# Fitting a nanobody to a DUF995 protein

How does a binder grip the side of a β-sheet? This site, on a DUF995 domain-containing protein from Paracoccaceae, mixes nonpolar side chains with glycines that leave backbone exposed, and charged residues lie close by. A partner must cover the greasy surface while satisfying the polar groups around it.

Target sequence: MRISFLAFLLTAATLAAAEETPVSTETFRAYAEGWTLYFEEDGEPFGAEAFRRDGTVTWKPEGGPCIDGVWGGDETGRICFLYPEAMACWRITRDGDGKIARMEDGSLEIRIVGRDRRPLVCGDEPAI

Starting nanobody: QVQLQESGGGSVQPGGSLTLSCAASGYSISNFLFGWFRQAPGKENEGVAAINFDGNGTTYADSVKGRFTISRDNAKDTVYLRMNSLKPEDTAIYYCASIATVATPADPSGYWGQGTQVTVSS

In silico complex, binder last:
Amino acid sequence: MRISFLAFLLTAATLAAAEETPVSTETFRAYAEGWTLYFEEDGEPFGAEAFRRDGTVTWKPEGGPCIDGVWGGDETGRICFLYPEAMACWRITRDGDGKIARMEDGSLEIRIVGRDRRPLVCGDEPAI
Amino acid sequence: QVQLQESGGGSVQPGGSLTLSCAASGYSISNFLFGWFRQAPGKENEGVAAINFDGNGTTYADSVKGRFTISRDNAKDTVYLRMNSLKPEDTAIYYCASIATVATPADPSGYWGQGTQVTVSS
């Protein structure tokens, strides 16, 4: 009984690069103003942010207290947030049906996974 | 090069008032978010107020709401913190900080002033 094994040639598969496209400040403002946006990091809930039309925001990290801040963006698509306790700038890209926010210092990547018109609930924040 | 310079600090009695100024040089502030931060002896840095670049949006720490007002004058490239009803716990070095909405090289945390001392004591 003879068993013949065909050698499989390993061909270099061309990997189609995941196509991310930049989201402009104007596009992001139209998406976010008047909405609450929900975020995940690595598929886990990260927090939610309510955007108001006057350029104020409220951030509620998962399991944490609400934090009020301001936001703005420039003509290059740089989206910045200033809270009394922190400040950071982000770049937003579209990845298929989702959006990715990357902090400009490289420290954090989160995904915008949805939005709604509901206000944030801030009554379950820690006492400290 | 962007530079921020605070002024207007000093000593006051409890219940007194001060107005801090933050003058920017090196570029127009019209695309900048601004915040005031403070550090009391032995404590971590604490944000007290923030303002968006058109001046419509402001936020405050709970400890200063109703007493402090942040404002900006883009024509003068200056941001202000008006502090009323000052308390001993407001004693700190006050810093202004900004984060440019225009891309600038390599400053991931924004620009900071040198600080101005505010002392509230009887």

All structures and outcomes here are computed, and none is measured. Numbering runs sequentially along each chain, without an antibody scheme. Each round alters the parent, the best design so far.

## Round 1: glycine in place of Asn56, serine in place of Val102

Do these changes compromise recognition of the target?

Result: No, predicted recognition is essentially unaffected, and the parent stays. CDR2 position 56 grazes target Asp54 either way. In CDR3, Ser102 loses valine's backbone hydrogen bonds to target Asp74 and Arg78, while binder Phe53 gains contact with target Gly73, perhaps compensating.

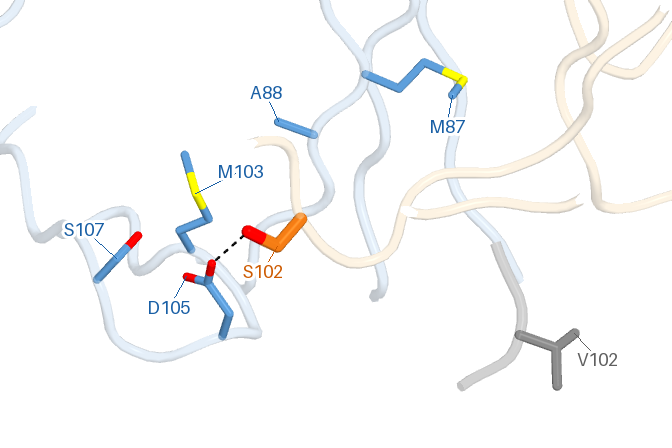
Serine in place of Val102 near target Met87 and Asp105, old binder overlaid on the new pose, with the old side chain gray, the new orange and target residues blue. Only one of the repeated predictions is pictured each time, with dashes for its possible hydrogen bonds; the discussion ignores those that don't recur across predictions.

## Round 2: serine in place of Ala100, threonine in place of Val102

In your view, does this CDR3 pair make the binder stick better?

Result: Yes, predicted binding improves, and both changes carry forward. Position 100 keeps its backbone hydrogen bond to target Arg78, while 102 loses steady contact. Hydroxyls may suit this charged edge, but the contacts do not explain the gain.

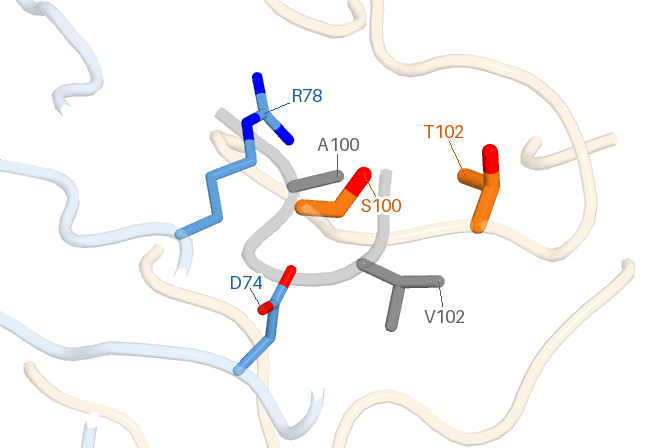
Binder Ser100 and Thr102 with target Asp74 and Arg78.

## Round 3: valine in place of Asn52, arginine in place of Ile99

Can you tell whether this gives the target a stronger partner?

Result: No, a far weaker one is predicted, with no reliable pose. In the parent, CDR2's Asn52 hydrogen-bonds to the backbone of target Asp54, and CDR3's Ile99 rests on target Cys80, Met87 and Cys89. Valine's side chain cannot make that bond, and arginine brings charge to a nonpolar patch; either could hurt.

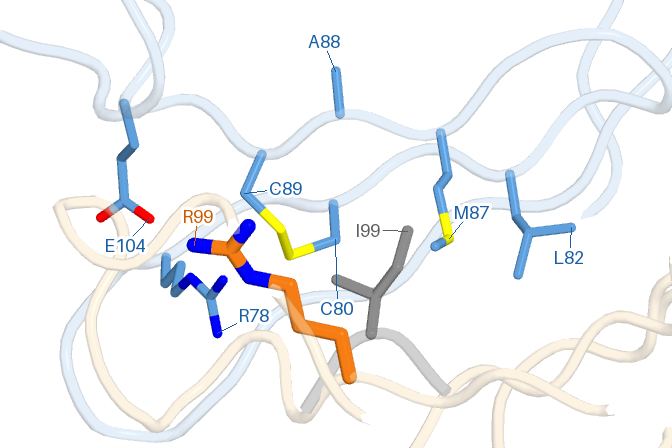
Arginine in place of Ile99, overlaid on the parent's pose near target Cys80, Met87 and Cys89.

## Round 4: tryptophan in place of both Asn52 and Asp107

Does this variant weaken or strengthen the association?

Result: It greatly weakens the modelled association, and docking becomes uncertain. Asp107 in CDR3 has no steady target contact to lose. Replacing Asn52 trades a small hydrogen-bonding group for a double ring that may crowd the sheet, though either tryptophan could be responsible.

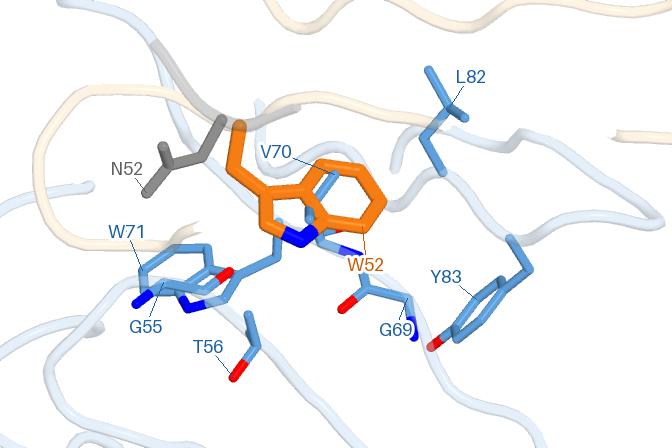
Tryptophan in place of Asn52, overlaid on the parent's pose near target Gly55 and Val70.

## Round 5: phenylalanine in place of Ala50, leucine in place of Thr58

Is this CDR2 variant a stronger binder?

Result: No, it is predicted to be weaker. Phe50 keeps alanine's contacts with target Val70 and Leu82 and adds Tyr83 and Pro84. Leu58 still brushes target Thr56 but no longer Val70. Touching more residues need not mean fitting better.

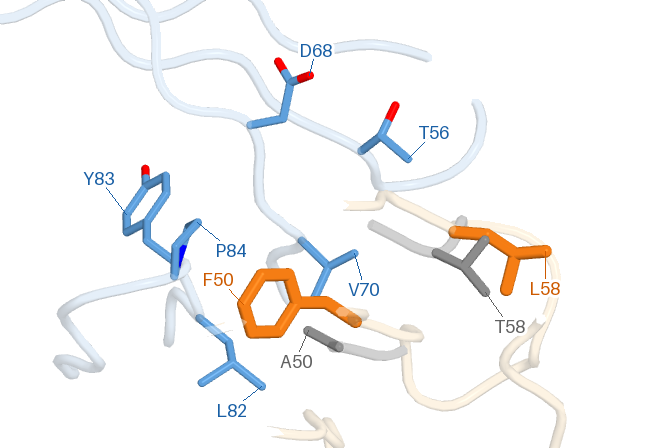
Binder Phe50 and Leu58 with target Thr56, Val70, Leu82 and Tyr83.

## Round 6: tryptophan in place of both Ile99 and Pro108

Do these CDR3 changes compromise recognition?

Result: Yes, predicted recognition suffers severely, and no trustworthy pose emerges. In the parent, Ile99 covers the target's Met87 patch and Pro108 lies against target Asp105. The large rings may not fit, and losing proline may loosen the loop.

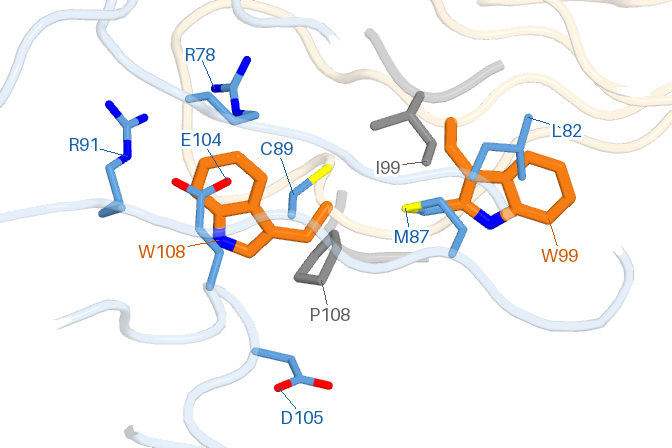
Binder Trp99 and Trp108, overlaid on the parent's pose near target Met87, Cys89 and Asp105.

## Round 7: isoleucine in place of Leu33, asparagine in place of Ser109

Would you expect this pair to make the binder stick better?

Result: No, predicted binding is much worse, with no settled placement. CDR1's Leu33 nestles against target Trp71, Cys80 and Leu82 in the parent, whereas CDR3's Ser109 only skims Met87. Isoleucine is similarly greasy but branches nearer the backbone, so shape may matter, although Asn109 could also contribute.

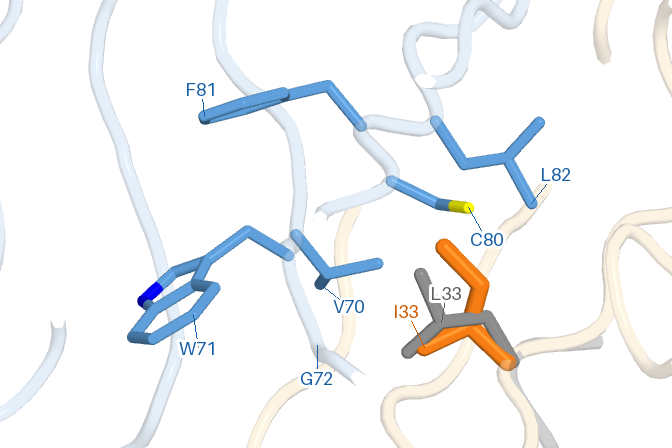
Isoleucine in place of Leu33, overlaid on the parent's pose near target Trp71, Cys80 and Leu82.

## Round 8: aspartate in place of Ile51, valine in place of Thr58

Does this CDR2 pair give the target a stronger partner?

Result: No, a far weaker one is predicted, without a dependable pose. Ile51 only grazes target Val70, and Thr58 grazes Thr56 and Val70, so lost contacts explain little. Position 51 usually faces a nanobody's core, where a charge could disturb the fold.

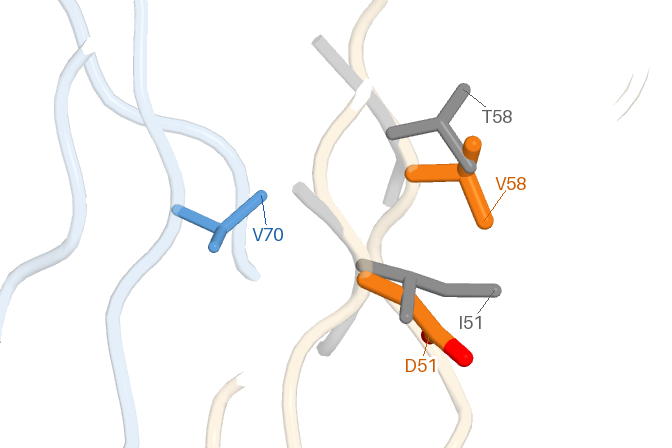
Binder Asp51 and Val58, overlaid on the parent's pose near target Val70.

## Round 9: threonine in place of Asn52, isoleucine in place of Thr101

Do these changes weaken or strengthen the association?

Result: They strengthen it in the model, and this becomes the parent. Thr52 exchanges the hydrogen bond to target Asp54 for packing on Gly55 and Val70. In CDR3, position 101 moves from target Asp74 to Gly72, Gly73 and Cys80, plausibly a good surface for a nonpolar group. Binder Thr59 gains target Thr56, while binder Phe53 and Pro108 lose their contacts.

Since the Asp54 bond is dispensable here and valine matches threonine in size, Arg99 becomes the likelier cause of round 3's loss.

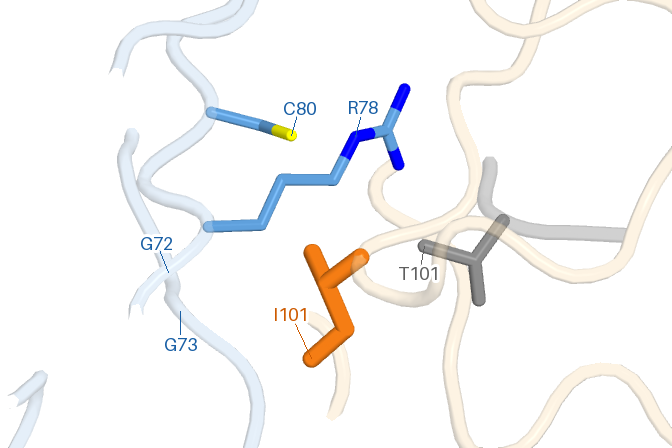
Isoleucine in place of Thr101 near target Gly72, Gly73 and Cys80, old binder overlaid on the new pose.

## Round 10: valine in place of Phe34, leucine in place of Phe53

Is this variant a stronger binder?

Result: Yes, it is predicted to be stronger, and both changes stay. CDR1 position 34 brushes target Leu82 as before, and CDR2's Leu53 lightly meets Gly72, where phenylalanine has no steady contact. Binder Ile101 gains a backbone hydrogen bond to target Arg78, while binder Gly47 loses its bond to Pro84 and Ala97 leaves Met87. The smaller side chains may let the loops resettle.

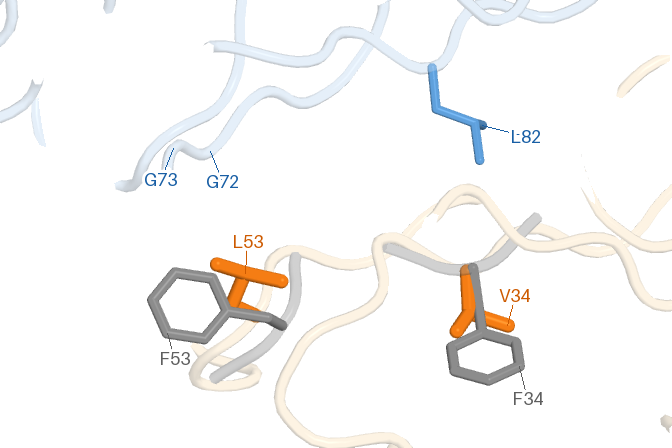
Binder Val34 and Leu53 with target Gly72, Gly73 and Leu82.

## Round 11: valine in place of Ile101, serine in place of Gly110

Does this CDR3 pair compromise recognition?

Result: No, predicted recognition improves, giving a new parent. Val101 retains target Gly73 and Cys80 and adds Gly72, giving up Asp74 and the backbone bond to Arg78. Ser110 reaches target Met87, which glycine does not steadily touch. Either adjustment could account for the gain.

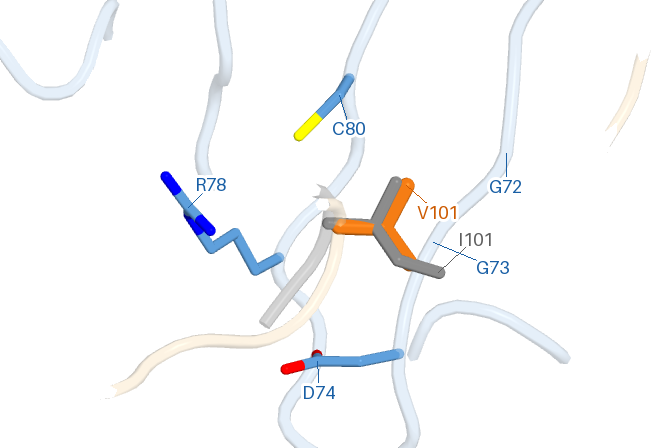
Valine in place of Ile101 with target Gly72, Gly73 and Cys80.

## Round 12: serine in place of Gly35, leucine in place of Ile51

What is your view: does this make the binder stick better?

Result: No, predicted binding is much worse. CDR1's Ser35 presses on target Leu82, which glycine only skims, and position 51 still grazes Val70. Binder Gly57 loses its backbone hydrogen bond to target Asp54, and Thr59 leaves Gly69, suggesting that CDR2 shifts.

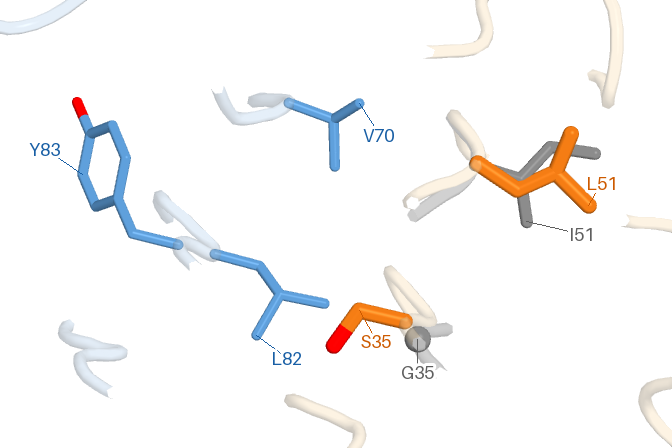
Binder Ser35 and Leu51 with target Val70, Leu82 and Tyr83.

## Round 13: arginine in place of Gly35, alanine in place of Ile51

Can you judge whether the target gains a stronger partner?

Result: No, a weaker one is predicted. Arg35 contacts target Leu82 and hydrogen-bonds to the backbone of Tyr83 and Pro84, while Ala51 still grazes Val70. However, binder Leu33 loses target Phe81, Phe37 loses Pro84, and Gly57's bond to Asp54 disappears again. The penalty is smaller than in round 12, so bulk at 35 cannot be the whole explanation.

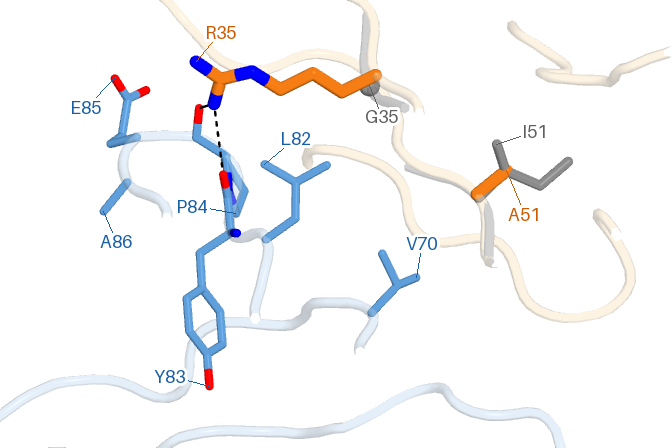
Binder Arg35 and Ala51 with target Val70, Leu82, Tyr83 and Pro84.

## Round 14: lysine in place of Leu33, isoleucine in place of Thr102

Does this variant weaken or strengthen the association?

Result: It sharply weakens the computed association, leaving the pose unresolved. The parent's Leu33 touches target Val70, Trp71, Cys80, Phe81 and Leu82, and its Thr102 now makes a backbone hydrogen bond to Arg78. Burying lysine's charge in that nonpolar patch is probably costly, though Ile102 may share responsibility.

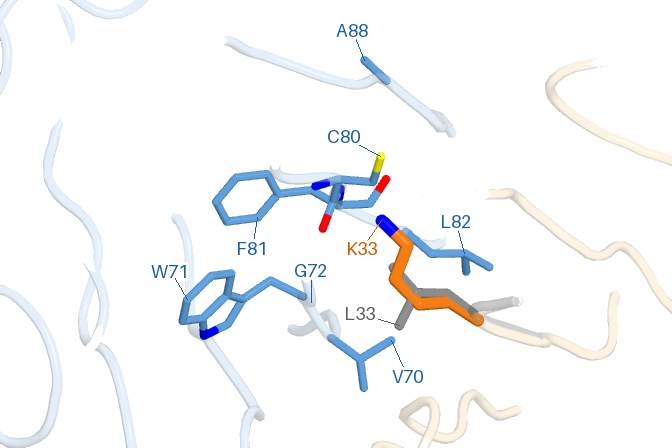
Lysine in place of Leu33, overlaid on the parent's pose near target Val70, Trp71 and Leu82.

## Round 15: tyrosine in place of Thr52, asparagine in place of Ser100

Is this variant a stronger binder?

Result: No, it is predicted to be far weaker and finds no convincing pose. The parent's Thr52 sits against target Gly55 and Val70, and Ser100 bonds through its backbone to Arg78. Tyrosine may crowd the sheet, as suspected for tryptophan, but asparagine could also distort CDR3.

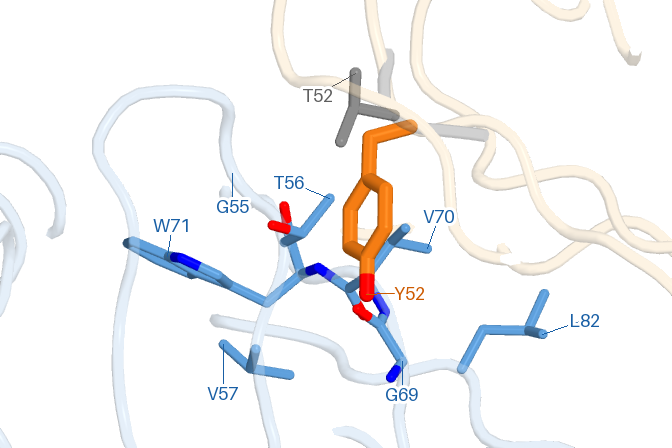
Tyrosine in place of Thr52, overlaid on the parent's pose near target Gly55 and Val70.

## What this target wants

The best design comes from round 11 and carries Val34, Thr52, Leu53, Ser100, Val101, Thr102 and Ser110. Its predicted binding is far better than the starting nanobody's, with a confidently modelled interface.

Final nanobody: QVQLQESGGGSVQPGGSLTLSCAASGYSISNFLVGWFRQAPGKENEGVAAITLDGNGTTYADSVKGRFTISRDNAKDTVYLRMNSLKPEDTAIYYCASISVTATPADPSSYWGQGTQVTVSS

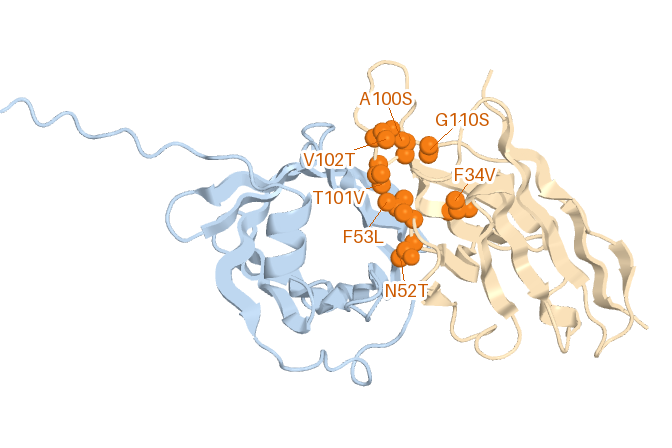
The final complex, target pale blue and binder pale orange, with side chains that differ from the start as orange spheres.

The predictions favor medium-sized aliphatic side chains at the center: binder Leu33 on the target's Val70 and Leu82 patch, Ile99 on Leu82, Met87, Ala88 and Cys89, and Val101 over Gly72, Gly73 and Cys80. Compact Ala50 and Thr52 suit target Val70, and Thr59 covers Thr56, Asp68 and Gly69. Binder Ser110 and Trp112 meet target Met87, while Phe37 meets Pro84.

At the polar rim, they favor backbone hydrogen bonds: binder Gly57 to target Asp54, Ser100 and Thr102 to Arg78, and Ala103 to Asp74. Small hydroxyl-bearing side chains suit positions 100 and 102.

They disfavor charge at binder positions 33 and 99, aromatic rings at 50, 52 and 99, and replacing Leu33, Gly35 or Ile51. Because every change comes paired with another, these single-position preferences remain inferences.